A nanobody against a helical surface of a SprT-like protein

The surface that this nanobody covers on its target, a SprT-like domain-containing protein from Gammaproteobacteria, is mostly helical. A helix near the N-terminus presents a tryptophan and a methionine, the loop after it offers backbone groups for hydrogen bonding, and neighbouring helices add a mixture of charged and nonpolar side chains. All structures and outcomes described here are computed predictions, not experimental measurements.

Target sequence: MDSTDAIAALMSWAVMLSHYPSPTHLPVIEYAPHRFFVEHACGGKKCGAIGWYDNQGTIYIDERLKSQDTVSTRGLIVHEMVHYLQDLSGKFDPTGCRDSRLREQEAYAIQREFIARAAGQAAFLTVMFRDC

Starting nanobody: QVQLQESGGGLVQAGGSLRLSCVASGRTVSDLLTVWFRQAPGKERKFVAAIFGDRTKYAESVKGRFTISRDNAKNTVHLQMNSLKPEDTAVYYCHSLDFSSGESYWGKGTQVTVSS

Modelled complex:
């Protein structure tokens, strides 16, 4: 999922399901190997992260998902798009642990709603938060 | 299969109004996220407005001038465009995403030209 039209469509969903305004610019989607997520999302410790937003307009998705246009993959991208919208909003302290939990709580909630609507039933997600 | 047909484009003087329509077939519009995009020559498609259920969203550049609405009886989404400016000149596309299938559909577009 890397065409400009597909990215715009998913951003339309992220905006519609959130309280954020439509952004002037779309985020860039990049694909990366798992070790990238271990380093950047998980502080070098082994983890299951497969998506990450860099706070600079780029969303990274695990490269194994590049050829898969599934509800789950779209939901993951929507989750990271919520982080993009949060970044643009200026409402969160990027260094604050409490704000990190609030950002993830919101992103998971919107991801869950997206997947539930796409599947026509309740969505079950394993959520991961850092303790403060 | 969802099919989308836009209509209502044309030539209008600045300050004028147009009403675009996007007629859907194959699904009810109430079950779709419908988005209007526009594309000026040589530029990327840009978000204009969207409607899903009772929710609407607008690009900042059109807020207060454009209104998106849905007519369930005619299975149609409308874009009312008031106070048109030359910079609104573009091909306007209707786009929908069907949550049930995960498929997305594009209309063929309708030209809007705003002259000074």

Residues are numbered sequentially along each chain, not by an antibody scheme. At the start, the binder's L33 in CDR1, F52 in CDR2, and L97 and F99 in CDR3 gather around the patch formed by target W13 and M16. Binder R55 and K57, both in CDR2, supply polar contacts, and framework residues meet target D5, A8 and S22. Each trial alters the best design so far, called the baseline, and is judged against it.

Trial 1 combines L33→F in CDR1 with K57→L in CDR2. The variant is predicted to bind less strongly. In the baseline, L33 rests against target S12, W13 and M16, while K57 lies along target V15 and M16 and hydrogen bonds to the backbone of S18 and Y20. Phenylalanine adds bulk at the first position, and leucine removes the hydrogen bond donor at the second. The variant cannot be placed on the target with confidence, and either mutation could be responsible.

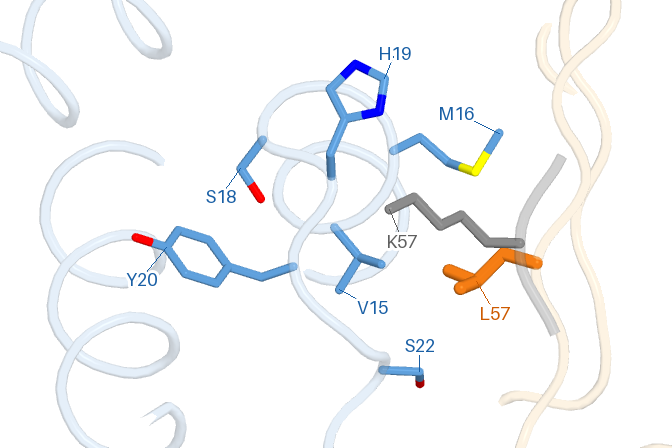
Binder K57→L beside target V15, M16, S18 and Y20, with the old side chain in gray, the new one in orange and the target's residues in blue. Dashes in these pictures mark polar contacts in a single prediction; some don't hold up in repeat predictions, and the text doesn't count them.

Trial 2 makes F52→V in CDR2. The predicted outcome for engagement of the target is a loss. The phenylalanine ring contacts target W13, M16 and R117, whereas the valine variant has no reliable bound arrangement. An aromatic face is a good partner for methionine and arginine, and a short, branched side chain probably cannot span the same surface.

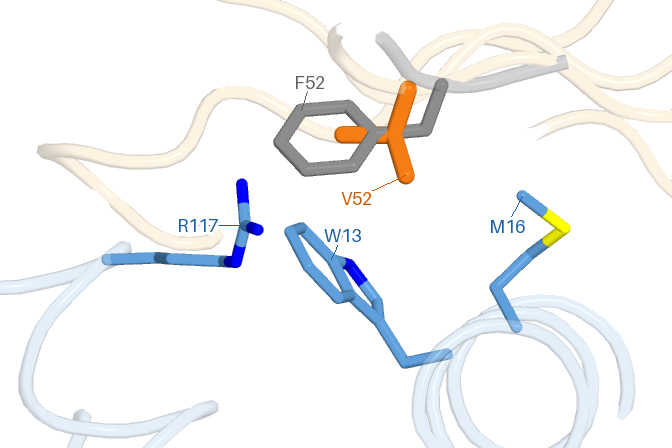
Binder F52→V with target W13, M16 and R117.

Trial 3 makes L33→T in CDR1. Against the baseline, the variant loses on predicted affinity. Leucine covers target S12, W13 and M16, but with threonine the model no longer settles on a complex. Threonine is shorter and more polar, so this single mutation suggests that the patch needs the reach or the nonpolar character of leucine.

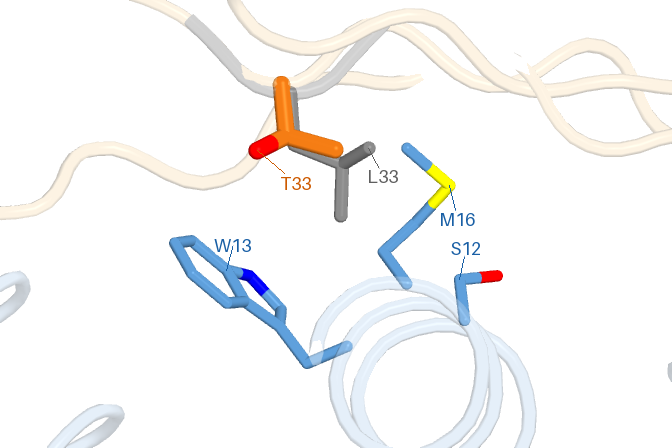
Binder L33→T with target S12, W13 and M16.

Trial 4 makes L97→A in CDR3. This variant is expected to bind more strongly. Leucine lies against target W13, and alanine keeps that contact with only a methyl group. Since the partner is the same, the contacts do not explain the gain, although a smaller side chain may let the loop sit more comfortably against the indole ring. L97→A is carried forward into the baseline.

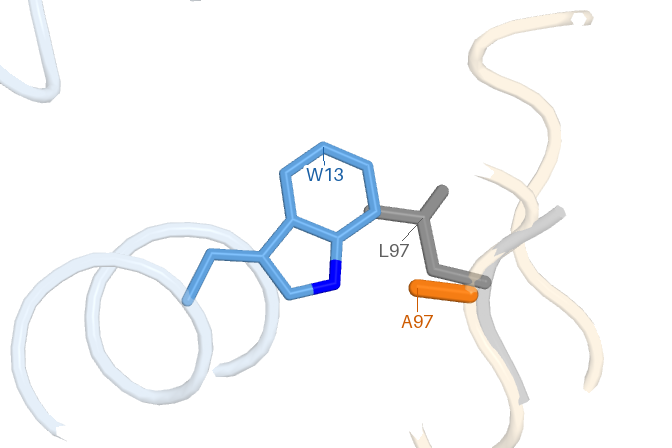
Binder L97→A with target W13.

Trial 5 makes F52→Y in CDR2. Modelled engagement of the target is essentially unchanged. In this background, both rings lie against target M16 and R117, and the added hydroxyl finds no evident partner. Together with the valine result, this suggests that the large, flat ring is what matters. The baseline keeps F52.

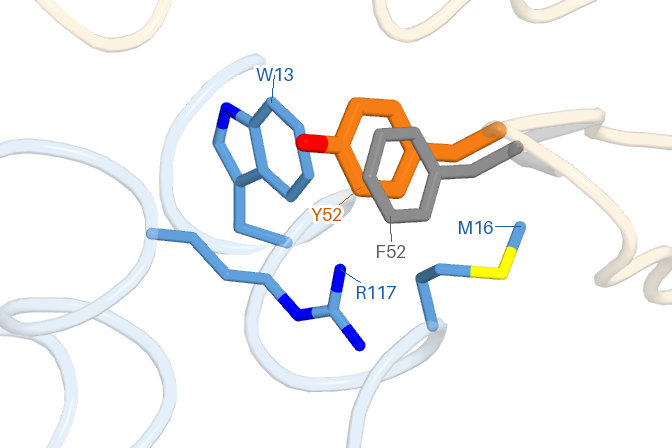
Binder F52→Y with target W13, M16 and R117.

Trial 6 pairs R55→D in CDR2 with S101→T in CDR3. The variant roughly ties with the baseline on predicted affinity. Binder R55 has mixed surroundings: it touches target M16, hydrogen bonds to that residue's backbone and forms a salt bridge with E113, but it also sits near the like charge of R117. Aspartate exchanges all of this for a salt bridge with R117. Threonine at 101 only grazes target D69 and R74, much as serine grazes R74.

Elsewhere, hydrogen bonds appear between binder E44 and target H25, the binder S100 backbone and target R74, and binder W106 and target D5. Binder F37 leaves target A8, and binder R45 loses its salt bridge to target D5. The gains and losses may cancel, and neither mutation is kept.

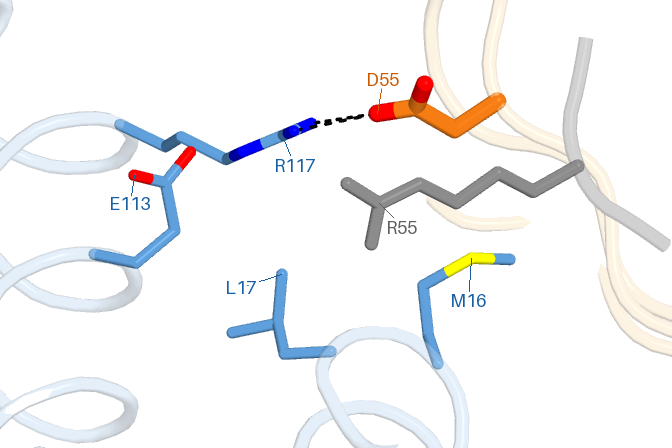
Binder R55→D with target M16, L17, E113 and R117.

Trial 7 combines L33→Y in CDR1 with T56→Y in CDR2. The variant is predicted to bind far less strongly. Binder T56 has no steady contact to lose, whereas L33 sits against target S12, W13 and M16, and no dependable complex emerges with the tyrosines. Crowding at position 33 is plausible and would agree with the phenylalanine trial, but neither ring is tested alone.

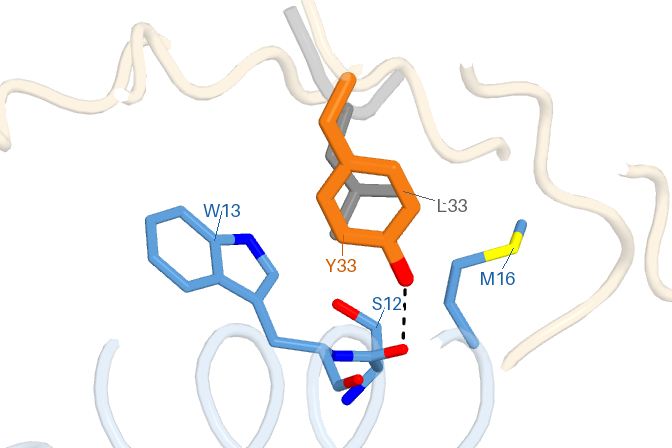
Binder L33→Y with target S12, W13 and M16.

Trial 8 makes S101→W in CDR3. The computed outcome for engagement is no appreciable change. Serine only brushes target R74, while tryptophan lies against it. Indole and arginine often pair well, but here the added contact brings no evident benefit, perhaps because it is at the edge of the interface. S101 stays.

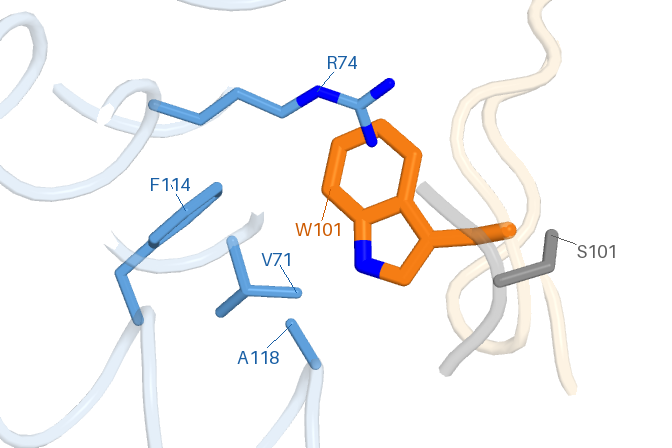
Binder S101→W with target V71, R74, F114 and A118.

Trial 9 makes I51→L and K57→S, both in CDR2. Against the baseline, the variant loses heavily on predicted affinity. I51 has only a glancing contact with target M16. K57, in the current baseline, runs along target V15 and M16 and hydrogen bonds to the backbone of V15, S18 and Y20. Its ammonium group suits the free carbonyls at the end of a helix, which serine is probably too short to reach. The variant's placement is uncertain, however, and a contribution from I51→L cannot be excluded.

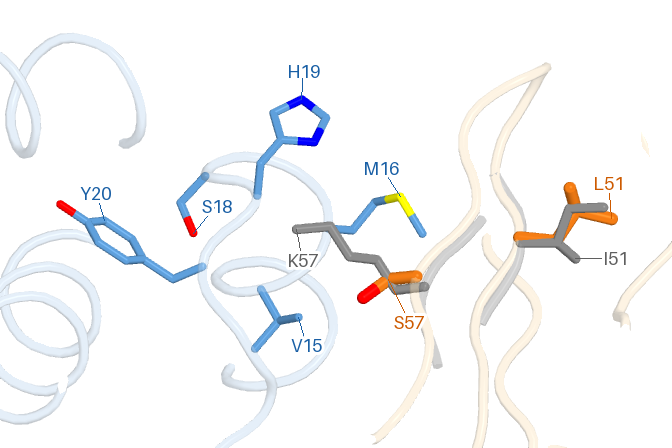
Binder K57→S and I51→L with target V15, M16, S18, H19 and Y20.

Trial 10 pairs K57→N in CDR2 with S100→T in CDR3. This variant is expected to bind much more weakly. Binder S100 merely skims target A118, so loss of the lysine's hydrogen bonds to the target backbone seems the likelier cause, though there is no trustworthy structure of the variant complex to confirm it. Asparagine can donate hydrogen bonds but has neither the length nor the charge of lysine.

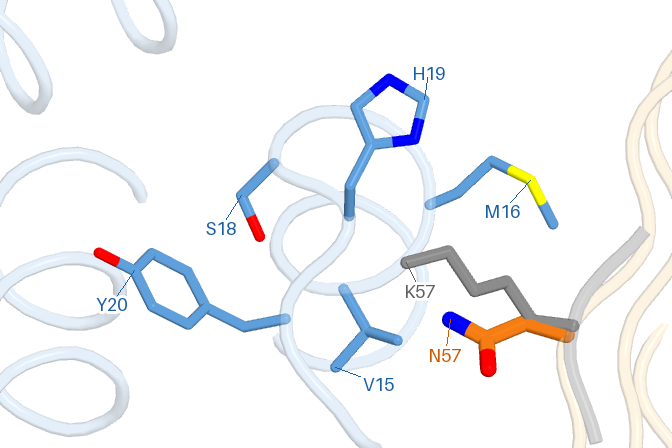
Binder K57→N with target V15, M16, S18, H19 and Y20.

Trial 11 makes H95→N and S100→P, both in CDR3. Predicted engagement of the target stays about the same. Histidine rests on target A9, which the smaller asparagine scarcely reaches, and proline is as lightly in touch with target A118 as serine is. The loop appears to tolerate this combination of a looser contact and a more restricted backbone. Neither mutation is adopted.

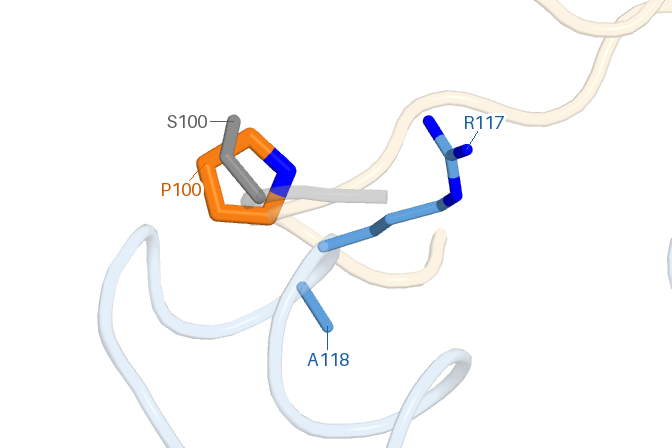
Binder S100→P with target R117 and A118.

Trial 12 combines L33→V in CDR1 with K57→W in CDR2. The variant falls far behind the baseline on computed affinity. Valine shortens the side chain facing target S12, W13 and M16, and tryptophan puts a rigid, neutral ring where lysine reaches the backbone of target V15, S18 and Y20. No convincing binding mode is found, and the effects of the two mutations cannot be separated.

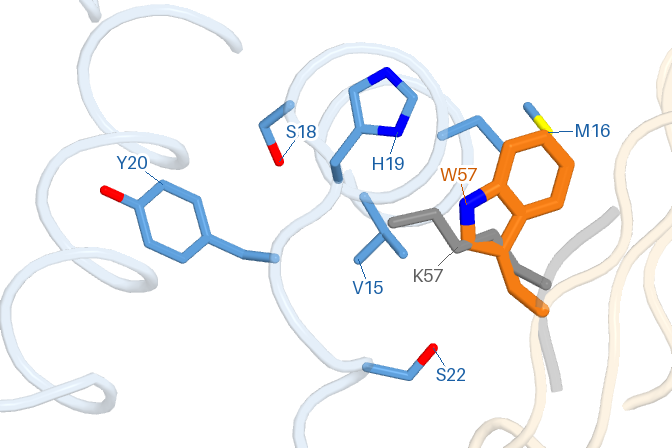
Binder K57→W with target V15, M16, S18, Y20 and S22.

Trial 13 makes F99→W in CDR3. The variant is predicted to bind about as strongly as the baseline. Phenylalanine contacts target W13, F114, R117 and A118. Tryptophan retains F114 and R117 and picks up L17, but gives up W13 and A118. The larger ring seems to shift the contact without improving it, and the mutation is not kept.

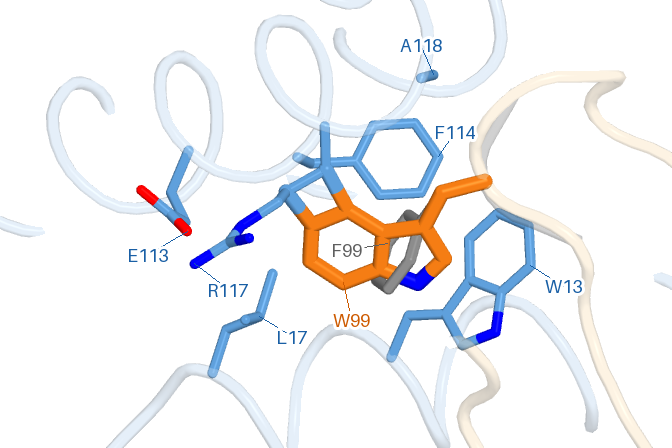
Binder F99→W with target W13, L17, F114, R117 and A118.

Trial 14 makes R55→V and K57→Q, both in CDR2. The modelled outcome for engagement is a large loss. Valine cannot reproduce the arginine's salt bridge to target E113, and glutamine offers only a neutral amide to the backbone of target V15, S18 and Y20. How the variant would sit on the target is unresolved. Because R55 is replaced without net cost in trial 6, suspicion falls mainly on position 57.

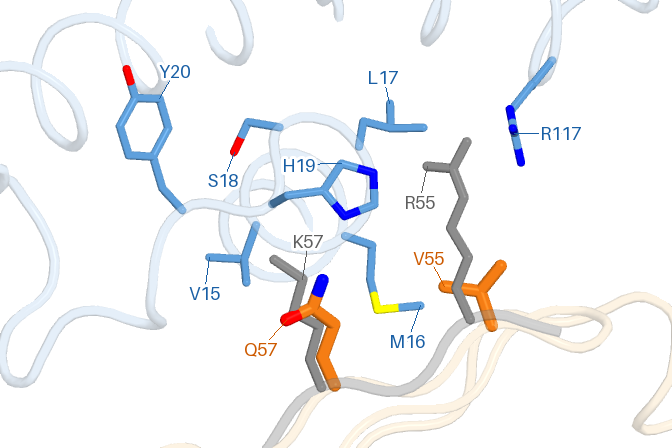
Binder K57→Q and R55→V with target V15, M16, S18, Y20 and R117.

Trial 15 makes F99→A and S100→A, both in CDR3. Against the baseline, the variant wins on predicted affinity by a wide margin. A99 still meets target W13, F114 and A118, although it no longer reaches R117, and A100 now sits against A118. The backbone at both binder positions hydrogen bonds to target R74. Small side chains may let the loop approach closely enough for its main chain to take part, but neither mutation can be credited alone.

Binder W106 also gains a hydrogen bond to target D5, while the contacts of binder F37 with target A8 and binder R45 with target D5 disappear. The same shifts accompany the tie in trial 6, so they are unlikely to explain the gain by themselves. Both alanines enter the baseline.

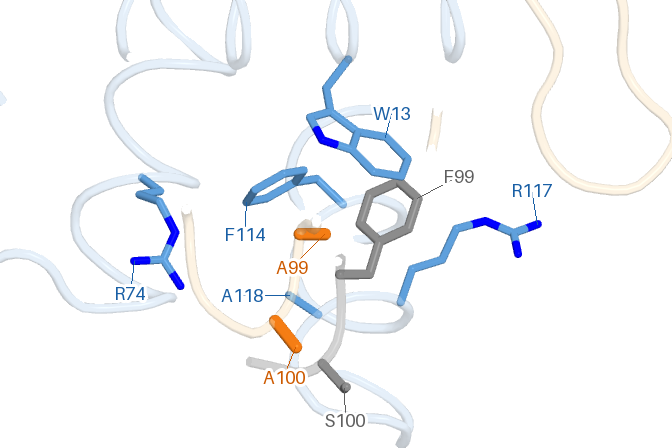
Binder F99→A and S100→A with target W13, R74, F114, R117 and A118.

Trial 16 makes D98→F in CDR3. The variant is expected to bind less strongly. Aspartate and phenylalanine each make only marginal contact with target W13, so the contacts do not account for the loss. The aspartate may help to shape the loop, or the ring may be left exposed to solvent. D98 stays.

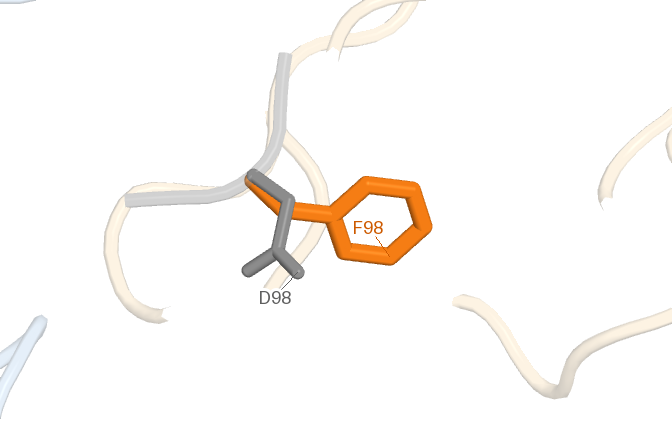
Binder D98→F, with no target residue close enough to be drawn.

The best design overall is that of trial 15, which carries L97→A, F99→A and S100→A. It is predicted to bind far better than the starting nanobody, and its interface is modelled with confidence.

Final sequence: QVQLQESGGGLVQAGGSLRLSCVASGRTVSDLLTVWFRQAPGKERKFVAAIFGDRTKYAESVKGRFTISRDNAKNTVHLQMNSLKPEDTAVYYCHSADAASGESYWGKGTQVTVSS

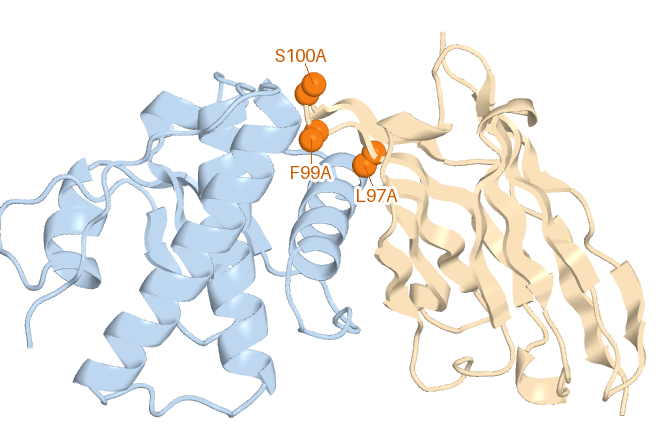
The whole final complex, with the target in pale blue, the binder in pale orange and the side chains that differ from the start as orange spheres.

The predictions favor a binder that covers target W13 and M16 with a leucine at position 33 and an aromatic ring, phenylalanine or tyrosine, at position 52. Threonine at 33 and valine at 52 each weaken predicted binding alone, and phenylalanine, tyrosine and valine at 33 appear only in losing pairs. Lysine is favored at binder position 57, where it reaches the backbone of target V15, S18 and Y20. Every variant without it fares worse, although each also carries a second mutation.

In CDR3, the predictions favor alanine at 97 and at 99 and 100 together, which presents small nonpolar groups to target A9, W13, F114 and A118 and the loop's backbone to target R74. Binder positions 55, 95 and 101 accept some variation, while tryptophan at 99 or 101 adds no clear benefit and phenylalanine at 98 is best avoided. The favored design keeps L33, a ring at 52 and K57, and meets the rest of the site with small side chains in CDR3.